Client: The target is YpeB, an uncharacterized protein from Escherichia coli O157:H7. The site is a mostly helical surface together with the N-terminus, and the binder is an antibody Fv.

Target sequence: MEKEQLIEIANTIMPFGKYKGRRLIDLPEEYLLWFARKDEFPAGKLGELMQITLLIKTEGLTQLVQPLKRPL

Starting design: VH: EVQLVESGGGLVKPGGSLRLSCAASGFTFSSLLMHWVRQTPEKRLEWVATILLVAGITYFPDSVKGRFTISRDNAKNSLYLQMNSLRAEDTAVYYCARTNPFLPGGKKPDSFVWGQGTTVTVSS VL: DIVMTQTPLSLSVTPGQPASISCKSSQRPSGSDGGRSLNWYLQKPGQSPQLLIYYLSFRASGVPDRFSGSGSGTDFTLKISRVEAEDVGVYYCMQTEKGIKTFGGGTKVEIK

A model of the two together, with the target as the first chain:
């Protein structure tokens, strides 16, 4: 996990679905778990960042990501 | 196959220092948390350190904070635990561990891997 | 400080019968995760600990479906629907709260 990835989950916008328009770090944990349970995370970079987001949330480390948010 | 091999344990006097190593092999890094966990002679498990591999962000319990540091050498694919000001209560088998159930790429998580452990004895 | 209390301390089970292990946290988790950051580990005789259950109820790779985890708030349970000889060992829960990890004291499971 690289520092750039923490910055990316703080600033990447969910492009579709129920929570379109939210930063990845602001997606509900249960929504991310839904993808994990079904093994249906999006392919590519977005799915990778969503999995990193879930890891950060399940370790209780979201406070490390909040300062990395940039204004939208 | 992921493998973790600890080394560097031994006998040391109270107040002494020791550096443990964990050699990692058989996995592709993208996002990992690495840990040191110890098992006391009474068979209690105690977490002693975590490193978020990005930027070297680290966490410790109060019992070792300020005495232990955790680090990684990416070139050697190795994790380290520097233990200073050792006390008798630090006597334990020390395990290196990887715990990442949500691997990038949407695949089933790897098995969590613990090493075989290295024994540290702090005694006069 | 969080204390994780496991009960019973030991459990002697007839093969094929169910077993249940309780783990209780001294504090309600402070986030919105409902205590989901709870893992279960098994240490078989002479081996390193191994992960059984992560994030409350997900089985680790290779873990049979006779193992299940559940709970909420401060109360968590590991169930083994039918105990087999290979299930002997010491079971530990572990809670993660804001990066801090706390293990329970362990439950020894034996076959009678």
């Amino acid at each position: 996990m690289e520092k750039e990835q923490l910055i990316e989950i703080a600033n990447t916008i969910m492009p579709f679905g129920k929570y379109k328009g939210r930063r990845l770090i602001d997606l509900p944990e249960e929504y991310l778990l839904w993808f994990a349970r079904k093994d249906e995370f999006p392919a590519g970079k977005l799915g990778e960042l969503m999995q990193i987001t879930l890891l950060i949330k399940t370790e209780g480390l979201t406070q490390l990501v909040q300062p990395l948010k940039r204004p939208l | 196959e992921v493998q973790l091999v600890e080394s560097g344990g031994g006998l040391v006097k109270p107040g002494g220092s020791l550096r443990l190593s964990c050699a990692a092999s058989g996995f592709t890094f993208s996002s990992l948390l690495m840990h040191w966990v110890r098992q006391t002679p009474e068979k209690r498990l105690e977490w002693v350190a975590t490193i978020l591999l990005v930027a070297g962000i680290t966490y410790f319990p109060d019992s070792v904070k300020g005495r232990f540091t955790i680090s990684r050498d990416n070139a050697k694919n190795s994790l380290y635990l520097q233990m200073n000001s050792l006390r008798a209560e630090d006597t334990a088998v020390y395990y290196c561990a990887r715990t990442n159930p949500f691997l990038p790429g949407g695949k089933k998580p790897d098995s969590f891997v613990w090493g075989q452990g290295t024994t540290v004895t702090v005694s006069s | 400080d969080i204390v994780m209390t496991q009960t019973p301390l030991s459990l002697s089970v007839t093969p094929g019968q169910p077993a249940s292990i309780s783990c209780k946290s001294s504090q309600r988790p402070s986030g919105s995760d409902g205590g989901r950051s709870l893992n279960w580990y098994l240490q078989k005789p002479g081996q390193s600990p191994q992960l059984l259950i992560y994030y409350l109820s997900f089985r680790a790779s290779g873990v049979p479906d006779r193992f299940s985890g559940s709970g909420s708030g401060t109360d968590f349970t590991l169930k083994i629907s039918r105990v087999e000889a290979e299930d002997v060992g010491v079971y530990y829960c572990m809670q993660t709260e804001k990066g801090i990890k706390t293990f329970g004291g362990g439950t020894k499971v034996e076959i009678k």

Consultant: Every structure here is computed rather than measured, as is every verdict on whether a mutation strengthens, weakens or maintains binding. HC and LC mark the binder's heavy and light chains, each numbered sequentially. Initially, HC Val54 rests on the target's N-terminus, HC Ile57 and Tyr59 meet target Leu64 and Leu61, and LC Lys101 pairs with target Glu59. Each round is compared with the incumbent, the best design so far.

Client: What does LC S57D do?

Consultant: It is predicted to leave binding about the same, so the starting design stays. The serine has no stable partner, whereas the aspartate forms a salt bridge with target Arg37 in a shifted pose. Perhaps the cost of stripping water from the charges offsets their attraction.

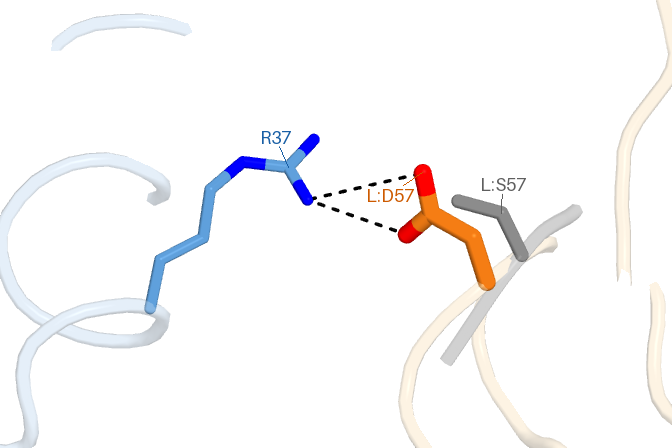
LC S57D beside target Arg37, with the old side chain gray, the new one orange and the target blue. Each close-up shows one of several predicted models, with close polar atoms joined by dashes; the text goes by what most predictions agree on, which may be fewer bonds.

Client: How about HC L103Y with LC R36S and K98Q?

Consultant: Predicted binding hardly changes, and none is kept. HC Leu103 only grazes target Gln51, while the tyrosine lies against Leu54 and hydrogen-bonds to Thr58. LC Ser36 gives up a salt bridge to target Glu30 but also escapes the like charge of Arg37, and LC position 98 stays peripheral. HC Phe102 loses packing as the pose moves, so gains and losses may cancel.

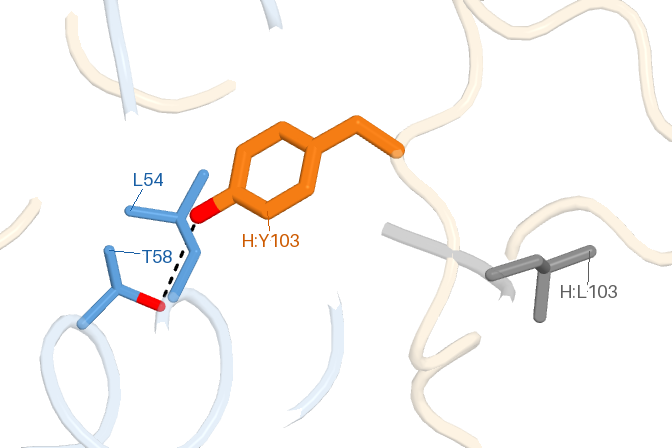
HC L103Y with target Leu54 and Thr58, the old binder overlaid on the new pose.

Client: And HC F29S and K108Y with LC D33E?

Consultant: This trio is predicted to boost binding and becomes the incumbent. Neither HC position holds a steady target contact before or after. The longer LC Glu33 packs against target Glu29, which the aspartate only brushed, but that brings like charges together. The contacts don't explain the gain, and no single mutation can claim it.

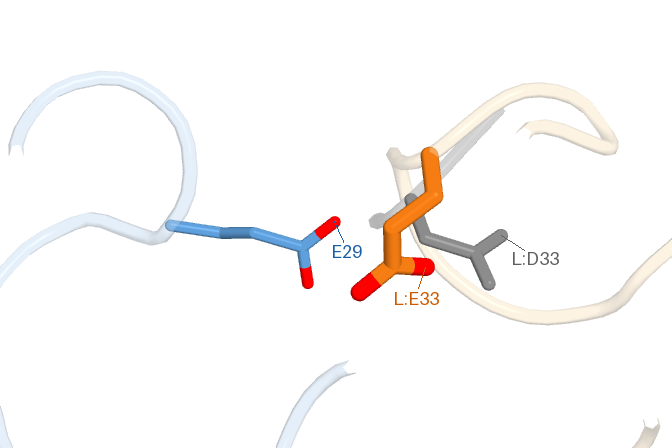
LC D33E beside target Glu29.

Client: What follows from HC A55E and P104T with LC R36D?

Consultant: They are predicted to diminish binding and are dropped. HC Glu55 touches target Leu6 as the alanine did, plausibly a poor setting for a charge. HC position 104 remains marginal, and LC position 36 has no firm contact either way. The pose shifts, parting LC Phe58 from target Leu33, so the blame is hard to assign.

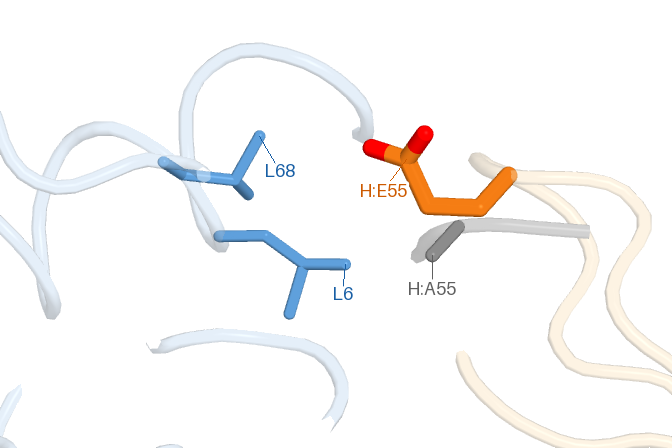
HC A55E with target Leu6 and Leu68, the old binder overlaid on the new pose.

Client: What about HC L33F and V54P with LC K98R?

Consultant: The set is predicted to diminish binding, so the incumbent stands. HC Phe33 adds target Leu61 to the leucine's partners, Leu55 and Glu59. HC Pro54 keeps target Met1 but trades Gln5 and Ile52 for Glu2, while LC position 98 stays at the fringe. The bulkier ring or the rigid proline may drive the accompanying shift, which costs LC Ser37 its hydrogen bond to target Thr58's backbone.

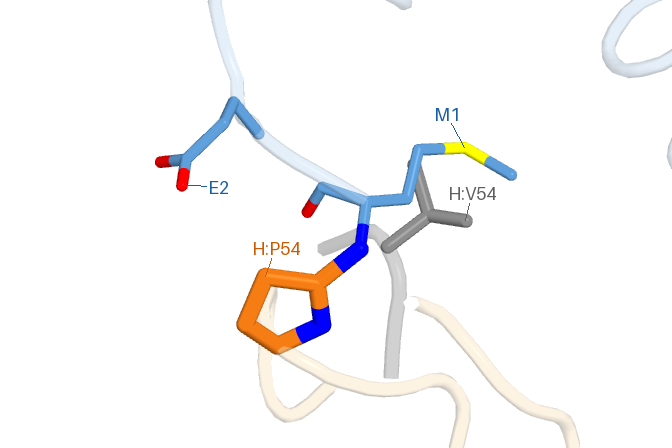
HC V54P with target Met1 and Glu2, the old binder overlaid on the new pose.

Client: How does LC G31H fare alone?

Consultant: Modelled binding is essentially level, and the glycine stays. Where it had no lasting contact, histidine hydrogen-bonds to target Thr58's backbone and leans on Gly60. However, the pose adjusts and HC Ile57 leaves target Leu64, possibly cancelling the benefit.

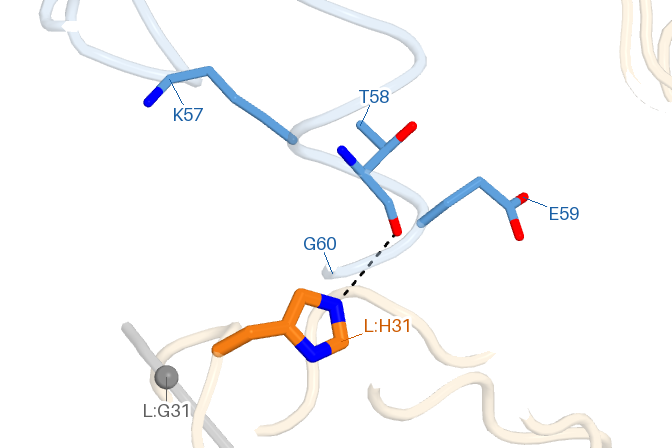
LC G31H with target Lys57, Thr58, Glu59 and Gly60.

Client: And a round with HC V54A and L103Y plus LC F58I?

Consultant: It is predicted to preserve binding, and nothing carries forward. HC Ala54 meets target Glu2 and Leu6 instead of Met1, Gln5 and Ile52. HC Tyr103 loses the leucine's backbone hydrogen bond to target Gln51 and this time finds no steady partner. LC Ile58 retains target Arg37 and swaps Leu33 for Ala36. The packing seems rearranged without net benefit.

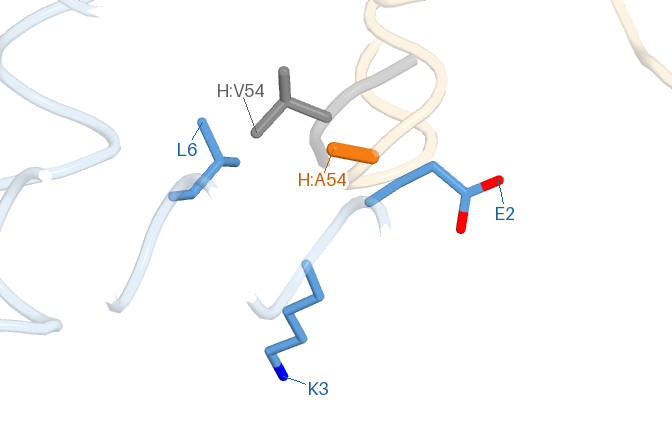
HC V54A with target Glu2, Lys3 and Leu6, the old binder overlaid on the new pose.

Client: What happens with HC L53S?

Consultant: The serine is predicted to diminish binding and is discarded. Both residues merely skim target Met1, so direct contacts offer no explanation. The leucine may support its loop: without it the pose changes, and HC Ile57 and Phe102 lose target Leu64 and Leu54 respectively.

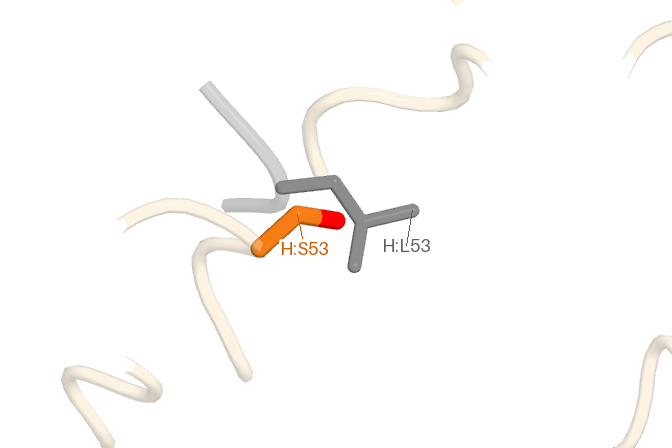
HC L53S, with no target residue near enough to draw.

Client: What of HC A55L with LC G31H and F58I?

Consultant: Together they are predicted to boost binding, giving a new incumbent. HC Leu55 keeps the alanine's contact with target Leu6 and also reaches Lys3. LC His31, like the glycine, has no stable contact here, and LC Ile58 again exchanges target Leu33 for Ala36. Both LC mutations appeared in neutral rounds, so the larger hydrophobic group at HC position 55 is a tempting explanation, but it is not isolated.

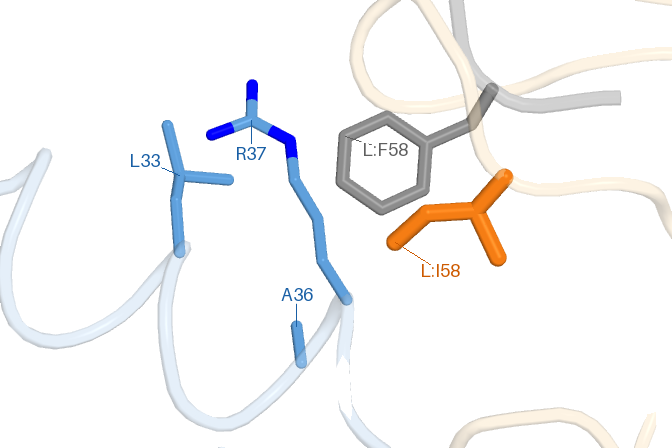
LC F58I with target Leu33, Ala36 and Arg37.

Client: How do HC P101V and LC R36S and S37Y compare?

Consultant: Computed binding is much the same, so they are set aside. HC Val101 keeps the proline's target Gln51 and Ile52 but trades Leu55 for Met1. LC Ser36 hydrogen-bonds to target Glu30, where the arginine made only glancing contacts nearby. LC Tyr37 stays on target Thr58 and adds a hydrogen bond to Glu29. These bonds may simply replace ones to water.

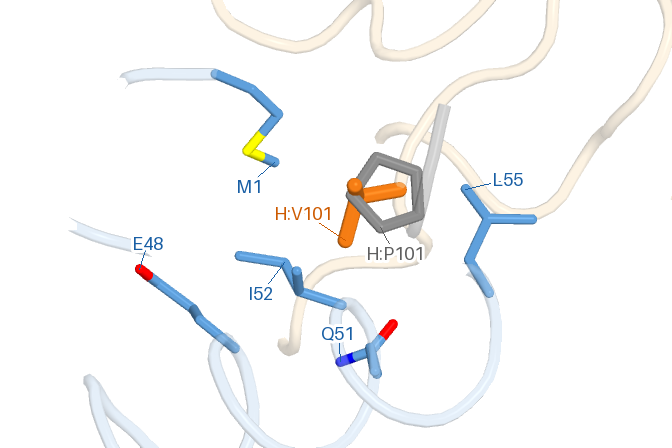
HC P101V with target Met1, Glu48, Gln51, Ile52 and Leu55.

Client: And HC P101V with LC G34S and S57D instead?

Consultant: No real change in binding is predicted, and the incumbent remains. HC Val101 now gains target Met1 at the expense of Gln51, and LC Ser34 loses the glycine's faint touch on target Glu29. LC Asp57 again forms a salt bridge with target Arg37, again without evident reward.

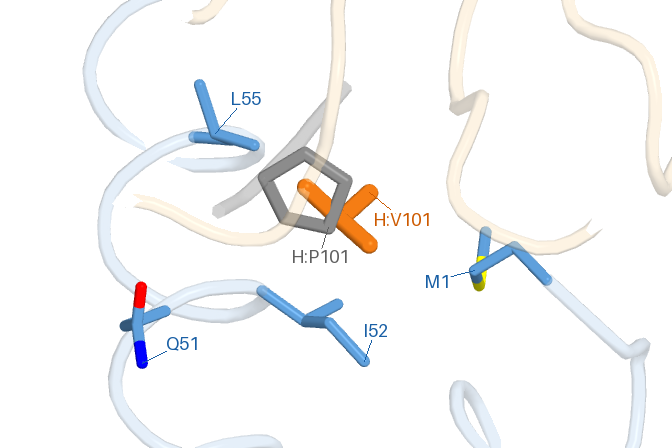
HC P101V with target Met1, Gln51, Ile52 and Leu55.

Client: What does HC S30N bring?

Consultant: Binding is expected to hold steady, and the serine is retained. Both small polar residues only brush target Met1 in this comparison, so there is apparently little to gain or lose.

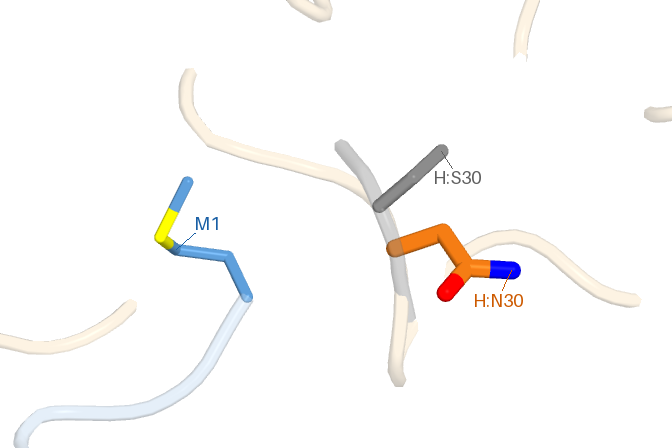
HC S30N beside target Met1.

Client: And HC L32V?

Consultant: It is predicted to make little difference to binding and is not adopted. The shorter valine keeps target Met1 and Leu55 but no longer reaches Ile56. Other contacts come and go, suggesting that this hydrophobic patch can accommodate a little trimming.

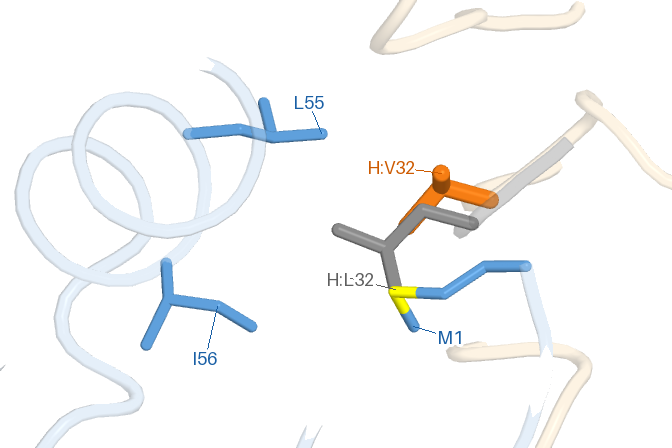
HC L32V with target Met1, Leu55 and Ile56.

Client: What about HC L52F?

Consultant: This mutation is predicted to boost binding and joins the incumbent. The leucine scarcely reaches target Leu64, whereas phenylalanine packs against Leu6, Leu61 and Leu64. Nearby, HC Leu55 exchanges target Lys3 for Leu64. As a lone mutation it earns the credit, probably because the broad ring shields a cluster of leucines from water.

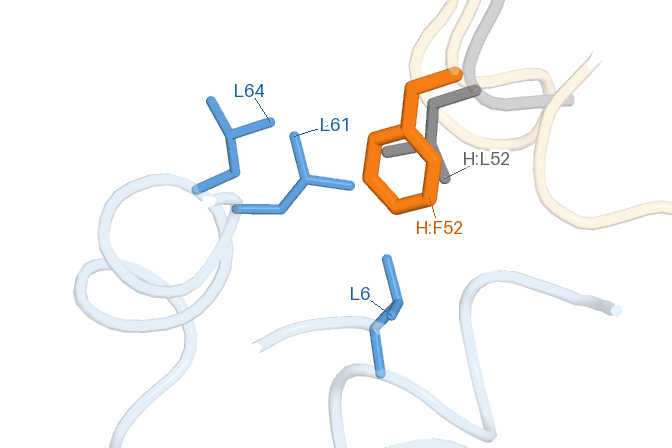
HC L52F with target Leu6, Leu61 and Leu64.

Client: How does LC Y55E turn out?

Consultant: It is predicted to diminish binding, so the tyrosine stays. The ring covers target Leu33, Leu54 and Thr58. Glutamate keeps only Leu33 and sits close to target Glu29 and Glu30, so lost packing and charge repulsion probably both contribute.

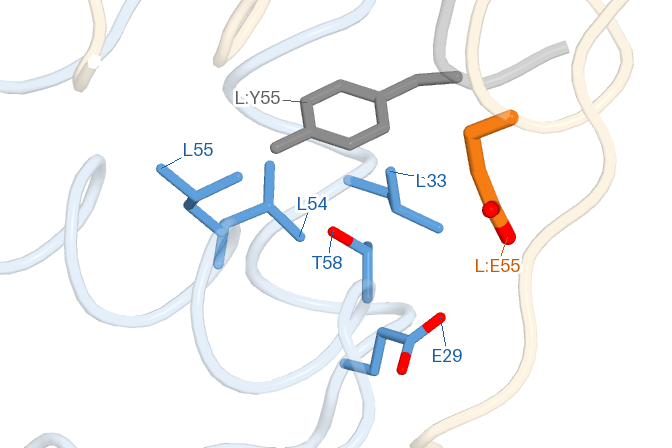
LC Y55E with target Glu29, Leu33, Leu54, Leu55 and Thr58.

Client: Which design is best overall?

Consultant: The one carrying HC F29S, L52F, A55L and K108Y with LC G31H, D33E and F58I. It is predicted to bind far better than the start, and its interface is modelled with confidence.

Final design: VH: EVQLVESGGGLVKPGGSLRLSCAASGFTSSSLLMHWVRQTPEKRLEWVATIFLVLGITYFPDSVKGRFTISRDNAKNSLYLQMNSLRAEDTAVYYCARTNPFLPGGKYPDSFVWGQGTTVTVSS VL: DIVMTQTPLSLSVTPGQPASISCKSSQRPSHSEGGRSLNWYLQKPGQSPQLLIYYLSIRASGVPDRFSGSGSGTDFTLKISRVEAEDVGVYYCMQTEKGIKTFGGGTKVEIK

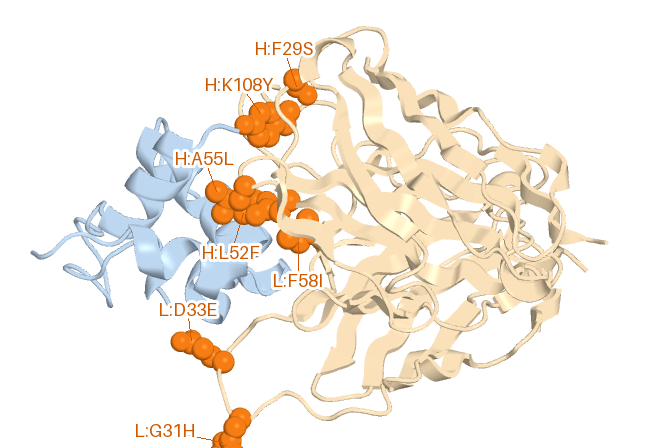
The final complex, with the target pale blue, the binder pale orange and side chains that differ from the start as orange spheres.

Client: So what does this target want from a binder?

Consultant: The predictions favor hydrophobic cover for target Leu6, Leu61 and Leu64. The clearest evidence is for phenylalanine at HC position 52, which is flanked by HC Leu55, Ile57 and Tyr59. They also favor tyrosine over glutamate at LC position 55, against target Leu33 and Leu54.

Elsewhere in the final model, nonpolar HC Val54 covers the target's N-terminus, and HC Leu32 and Pro101 meet target Leu55. Two lysines, HC Lys107 and LC Lys101, pair with target Glu48 and Glu59 respectively, although no round tests either.

The predictions argue against an acid at LC position 55 and against shrinking HC Leu53 to serine, despite its scant contact. More tentatively, since they come in groups, avoid HC A55E, V54P and L33F. Extra salt bridges or hydrogen bonds from LC positions 31, 36, 37 and 57 bring no evident predicted gain, so fitting the target's leucine cluster comes first.